Improving a nanobody against a Bacillales DEAD/DEAH box helicase

The target is a DEAD/DEAH box DNA/RNA helicase from Bacillales, possibly a single domain of it.

Target sequence: MYGYKTKYNTCPIFVTYHKHDEVESSINYGDEFLSSSIFKWYTRSNRTLRSEEVKKIIAAVENDINIHIFVKKDDDEGGDFYYLGEANPDQASVEQTLMQGKDNKEVPVVCMDIILKAPVEQKLYHYIKASI

Starting nanobody, numbered sequentially: QVQLQESGGGSVQAGGSLRLSCVASGSNLSLNQMDWYRQAPGKQRELVAGISIRGNPLYGDFVKGRFTISRDNAKNTVYLQMDSLKPEDTAVYYCAAILISPRGSLSYYWGHGTQVTVSS

Predicted structure:
């Protein structure tokens, strides 16, 4: 299971932290930790603040939707993701911006800071961030 | 409640320029996104340009560097500088805005539109 999907009252988000595909332009903007509690995250391409799936994520608290963050260090680490816990979006951080798509074509995306309810344990946090 | 008022529309010859303005009024205005849309007769409303509260712009493919969006957050105003206008740019131009509440509710606002007419 990759990416994200809002189903029922949950939204699991799956991220590969160090993407090895440097030519995959639709995912050039890397999701990243800003701290052990704050994860900067980007939607799929061709998403705006008017997209229903984006609207649901931004309003997760209002709509009782539980966001769960799963991260793996890189694609070479097998199939398992580390579960980082429950999280909420920081509404003040929400921004519609551009991601470079195919053929140098820019496409809209939405980014936001996802605030973990508990910080990632320091050893795991530094392990995920460390360069491969 | 937010109200949006467009201005700066009018008639211009092909190759000419216009500058649209949209002023948002109301209480407690921290608009996350401000956009320009357009709608020609018989066509669907389409995004022309948008700009985030941080000033990051987005343009529709048809703009091709001819238009520039900007905003002044202190005045709750968004601008659209339109250069090298073509007859195909003839449309009603609408200002749009998105407010995101602290709880994550989104409110969407539309202006009444301003006519832009570009003659051959």

Every structure and binding effect here is a computational prediction, not a measurement.

The first design combines Asn32→Leu in CDR1 with Leu58→Phe in CDR2 and is predicted to bind far worse than the start. Asn32 only grazes target Gln91 and Val94, while Leu58 rests against target Leu98 and Pro108. The mutant cannot be placed reliably on the target. An aromatic ring may be too bulky for that patch, but either mutation could be responsible.

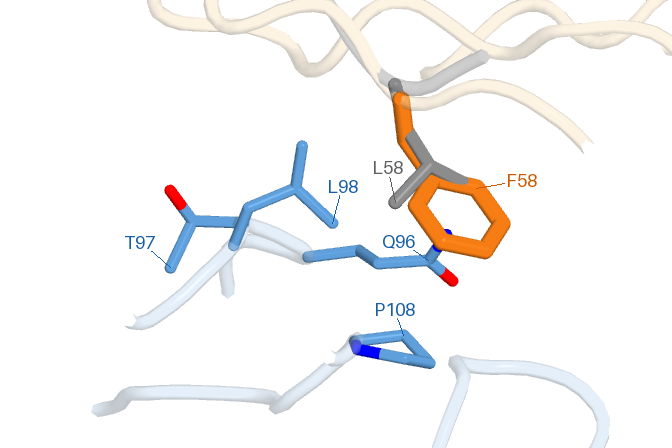
Leu58→Phe, with the old side chain in gray, the new one in orange, and target Gln96, Thr97, Leu98 and Pro108 in blue. In every panel, a dashed line is a polar contact in that particular model; the text goes by what most predictions agree on, which may be fewer bonds.

Leu58→Gln, alone on the starting nanobody, is predicted to bind much worse. Glutamine stays against target Leu98 and adds hydrogen bonds to target Gln96 and the Thr97 backbone, but loses touch with Pro108. With the rest of this loop unchanged, the polar gains apparently fail to repay the lost hydrophobic packing.

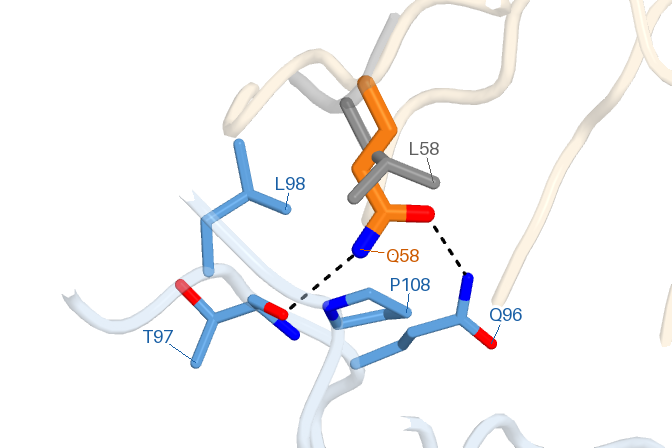
Leu58→Gln beside target Gln96, Thr97, Leu98 and Pro108.

With Asp35→Asn in CDR1 and Arg103→Leu in CDR3, predicted binding is far worse. Asp35 forms a salt bridge with target Arg50, whereas Arg103 just brushes target Glu62 and Gln91. No dependable complex emerges for the mutant. Neutralizing the partner of Arg50 is a plausible cause, though the pair does not isolate it.

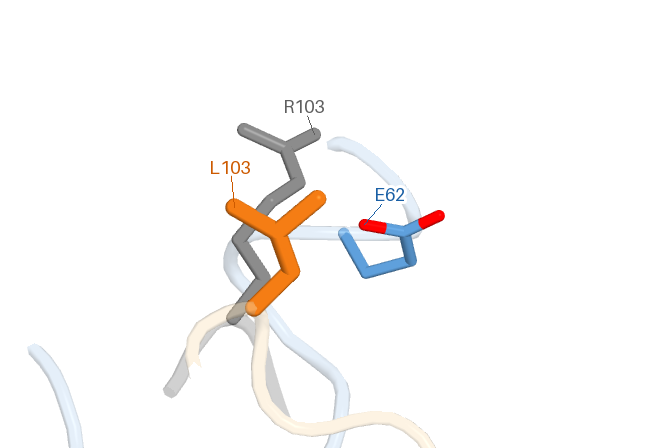
Arg103→Leu near target Glu62, overlaid on the starting pose.

The CDR3 pair Ala97→Gln and Ile98→Glu is predicted to bind much worse. Ala97 sits at the edge of target Arg50, and Ile98 lies against target Leu49 and Arg50. Glutamate might seem a natural partner for that arginine, but it would also put a charge next to a leucine. This remains a guess, since the mutant's placement is uncertain.

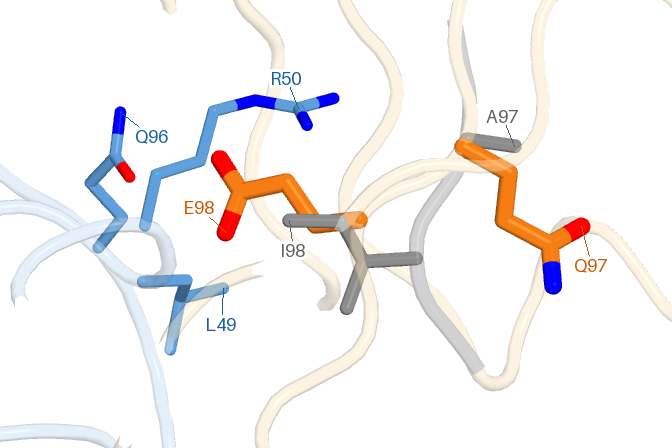
Ala97→Gln and Ile98→Glu overlaid on the starting pose, with target Leu49, Arg50 and Gln96.

Combining Asn32→Tyr with Ser101→Arg in CDR3 makes predicted binding far worse. Both original residues lightly touch target Gln91, and Asn32 also approaches target Val94. The much larger replacements may crowd this area, but there is no trustworthy pose to confirm it.

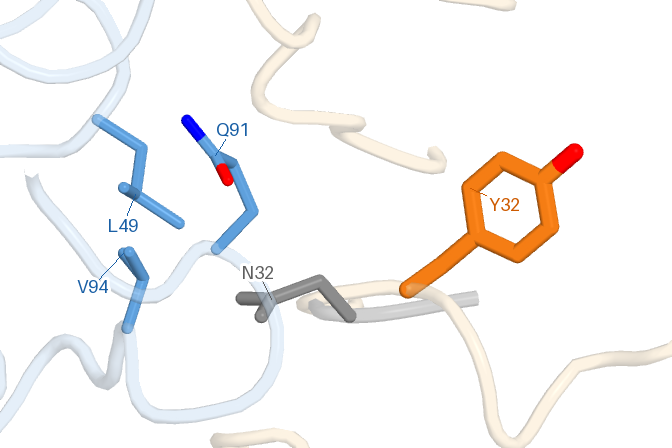
Asn32→Tyr overlaid on the starting pose, near target Leu49, Gln91 and Val94.

A design with Arg54→Lys in CDR2 and Arg103→Gly is predicted to bind much worse. Arg54 hydrogen-bonds to the backbone of target Ala92 and lies against Glu95, while Arg103 makes only marginal contact. Lysine keeps the charge but changes the hydrogen-bonding geometry, and glycine may loosen CDR3. Without a well-defined complex, neither explanation can be singled out.

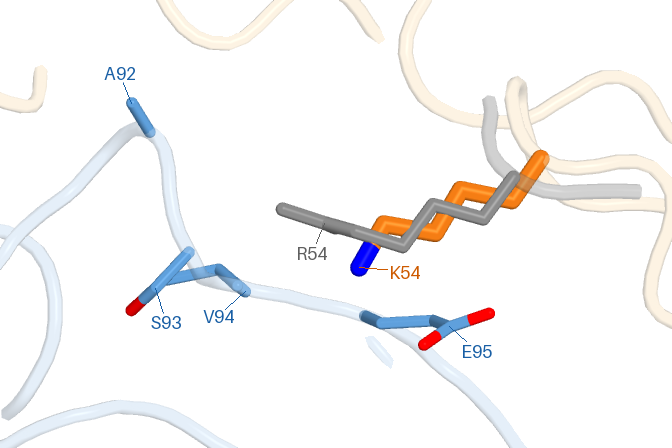
Arg54→Lys with target Ala92, Ser93, Val94 and Glu95.

For Leu58→Ile plus Arg103→Phe, the prediction is far worse binding. Isoleucine changes the shape offered to target Leu98 and Pro108, and phenylalanine removes a positive charge near target Glu62. Either could matter, and the mutant finds no convincing position on the target. The starting nanobody remains the current lead.

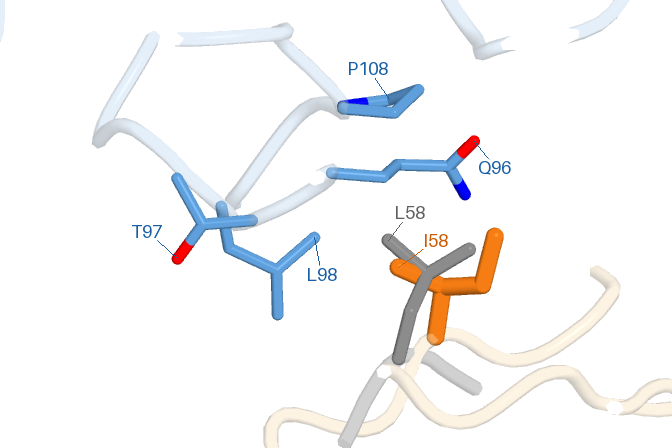
Leu58→Ile next to target Gln96, Thr97, Leu98 and Pro108.

Ser101→Gly with Tyr108→Asp, both in CDR3, is predicted to bind better. Tyr108 hydrogen-bonds to the backbone of target Leu49 and leans on Arg50 and Lys55. Aspartate gives up the Leu49 and Lys55 contacts but stays against Arg50 and forms a salt bridge with it. Position 101 skims target Gln91 as before, and binder Leu106 loses contact with target Ile58. An acid suits this basic patch and is the likelier source of the gain, although glycine may contribute. This design becomes the current lead.

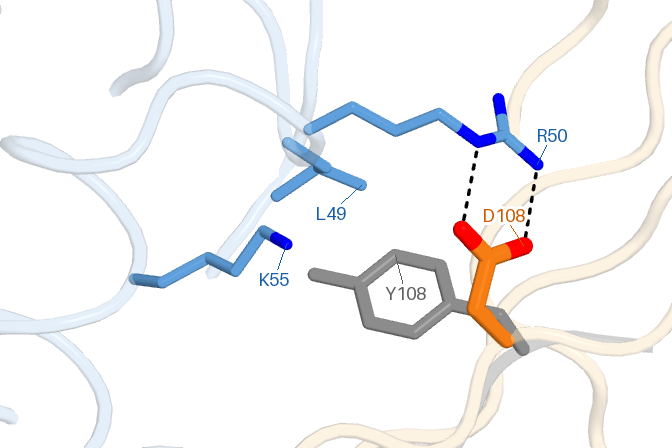
Tyr108→Asp with target Leu49, Arg50 and Lys55.

Adding Gln33→Ile in CDR1 and Gly104→Ser in CDR3 gives much worse predicted binding. Gln33 contacts target Leu49 and Gln96, and Gly104 passes close to target Ile58, Ala59 and Gln91. The mutant's pose is unreliable, so the loss of the glutamine and a shortage of room for serine are only possibilities.

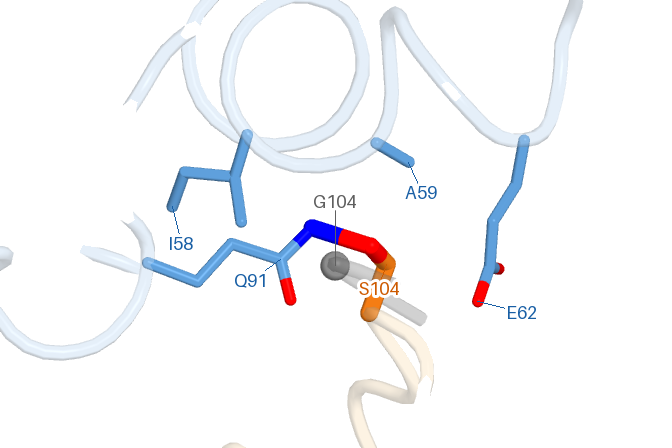
Gly104→Ser near target Ile58, Ala59, Glu62 and Gln91.

Ile53→Arg in CDR2 leaves predicted binding about the same. Isoleucine has no consistent target contact, while arginine reaches the backbone of target Ala92 with a hydrogen bond. The cost of ordering and desolvating a long side chain may cancel that gain. The mutation is not kept.

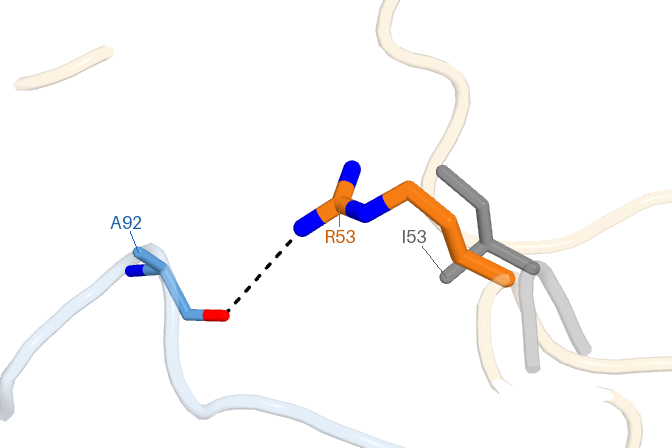
Ile53→Arg beside target Ala92.

Together, Asn56→Ile and Leu58→Gln in CDR2 are predicted to bind better. Position 56 trades a hydrogen bond to target Glu95 for packing against Thr97. Gln58 hydrogen-bonds to target Gln96 and this time keeps the leucine's contacts with both Leu98 and Pro108. Elsewhere, packing is lost between binder Gln33 and target Leu49, and between binder Tyr37 and target Arg50.

Leu58→Gln alone was strongly unfavorable, so context evidently matters. Ile56 may restore the hydrophobic surface that the loop gives up at 58, although the CDR3 mutations are now present too. Both new mutations join the current lead.

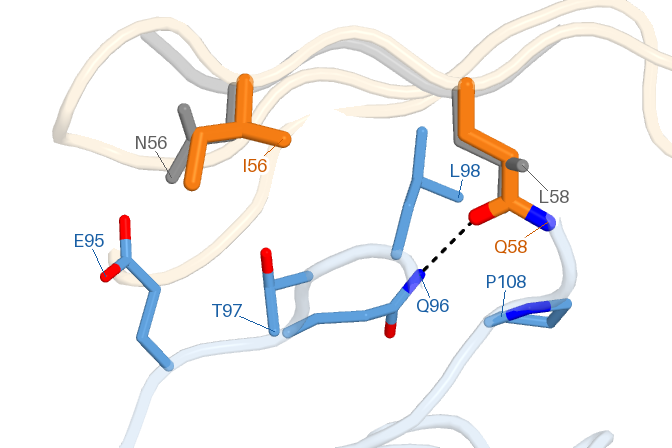
Asn56→Ile and Leu58→Gln with target Glu95, Gln96, Thr97, Leu98 and Pro108.

Leu106→Asn in CDR3 is predicted to bind far worse. Leucine sits against target Leu49 and Lys55. Asparagine keeps the Lys55 contact but replaces the Leu49 packing with a hydrogen bond to its backbone. As the only mutation, it suggests that nonpolar cover is worth more here than a polar link.

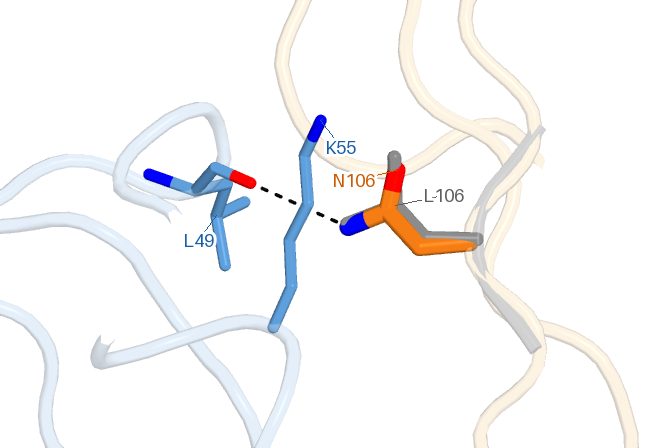
Leu106→Asn with target Leu49 and Lys55.

Pairing Asn32→Leu with Ala96→Trp at the base of CDR3 makes predicted binding much worse. In the current lead, Asn32 only brushes target Leu49 and Val94, and Ala96 scarcely reaches target Arg50. Tryptophan may not fit in an alanine's space, but Asn32→Leu was also part of an earlier unfavorable pair, and no credible pose helps separate them.

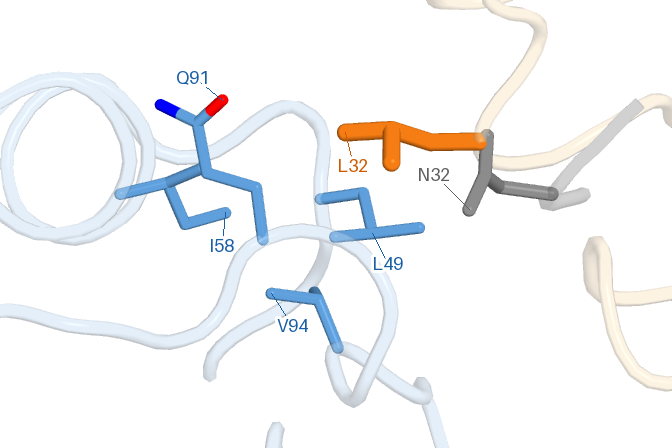
Asn32→Leu near target Leu49, Ile58, Gln91 and Val94.

The design carrying Gln33→Tyr and Arg103→Gly is predicted to bind far worse. Tyrosine keeps the contact with target Gln96, adds a hydrogen bond to it and reaches Leu49, while binder Tyr37 settles back against target Arg50. Gly103, like the arginine, only skirts the target helix around Glu62, and it no longer reaches Val61. These contacts do not explain the drop, though a more flexible CDR3 might.

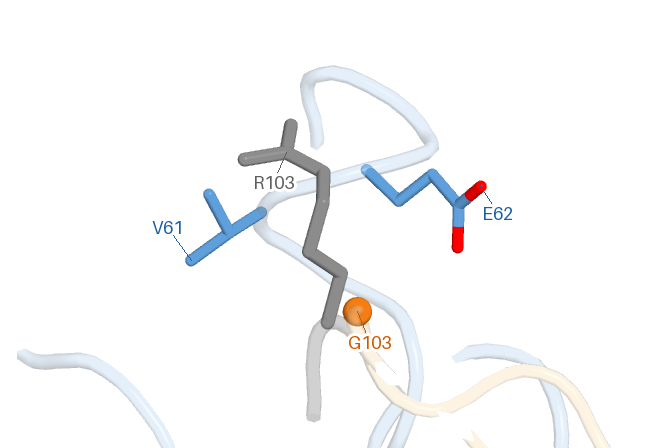
Arg103→Gly beside target Val61 and Glu62.

With Asn28→Thr in CDR1, the nanobody is predicted to bind better. Neither residue makes a lasting target contact. Meanwhile, binder Ile56 loses its packing with target Thr97, as does binder Ile100 with target Ile58. The gain has no direct explanation at the mutated site and may reflect a shift in loop shape. Thr28 is carried into the current lead.

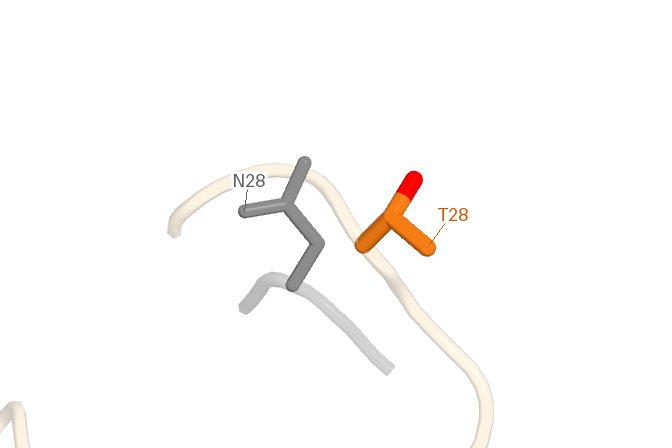
Asn28→Thr, with no target residue near enough to show.

Arg54→Lys together with Ile98→Phe is predicted to bind much worse. In the current lead, Arg54 lies against target Glu95 and forms a salt bridge with it, and lysine preserves both interactions. Phe98 keeps target Leu49 but contacts Lys55 in place of Arg50. Binder Gln33, Ile56 and Ile100 regain earlier packing, yet Asn32 loses a hydrogen bond to the target Val94 backbone, binder Asp61 a salt bridge to target Lys105, and binder Arg103 its packing with target Glu62. The larger ring may shift the whole interface, though Lys54 cannot be cleared. Neither mutation is kept.

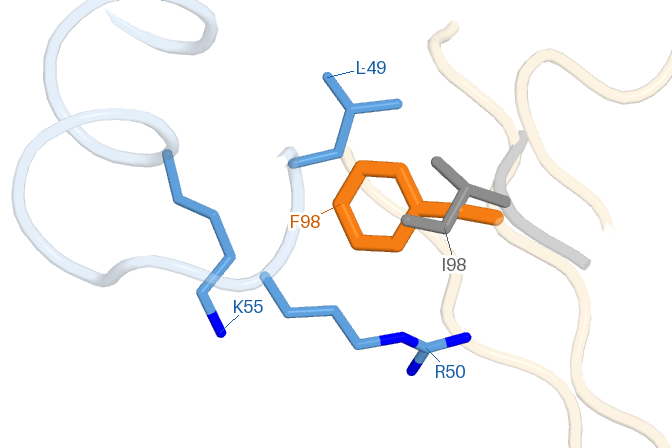
Ile98→Phe with target Leu49, Arg50 and Lys55.

The best design overall carries Asn28→Thr, Asn56→Ile, Leu58→Gln, Ser101→Gly and Tyr108→Asp. It is predicted to bind far better than the start, with a confidently modelled interface.

Final sequence: QVQLQESGGGSVQAGGSLRLSCVASGSTLSLNQMDWYRQAPGKQRELVAGISIRGIPQYGDFVKGRFTISRDNAKNTVYLQMDSLKPEDTAVYYCAAILIGPRGSLSDYWGHGTQVTVSS

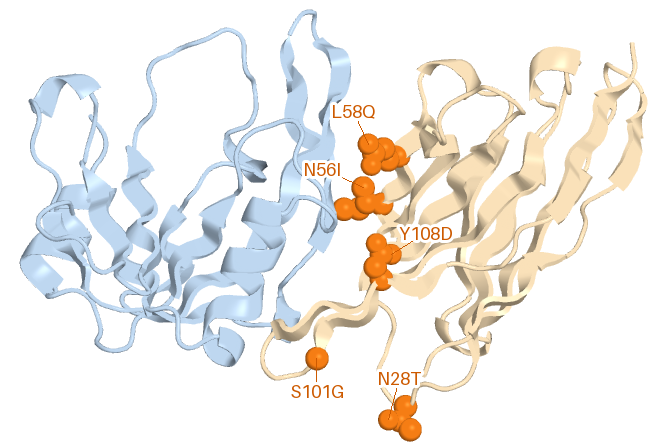
The final complex, with the target in pale blue, the nanobody in pale orange and the mutated side chains as orange spheres.

For this target, the predictions favor acidic partners for its Arg50, with aliphatic packing alongside. Binder Asp35 and Asp108 supply the salt bridges, and framework Tyr37 adds a hydrogen bond. Binder Ile98 and Leu106 cover target Leu49, while binder Ile100 rests on target Val94.

Along the target's Val94 to Leu98 stretch, the favored partners are mostly polar. Binder Asn32 bonds to the Val94 backbone, binder Ser52 and Arg54 engage Glu95, and binder Gln33 and Gln58 meet Gln96, with Gln58 favored only in designs that also carry Ile56. Further out, binder Asp61 pairs with target Lys105 and binder Arg103 holds target Val61 and Glu62. Threonine is preferred to asparagine at binder position 28, away from the contact surface.

The predictions argue against trading binder Leu106's packing for a hydrogen bond. They also disfavor every design that replaces binder Asn32, Gln33, Asp35, Arg54, Ile98 or Arg103, or enlarges Ala96 or Ala97, although those mutations were only tried in pairs.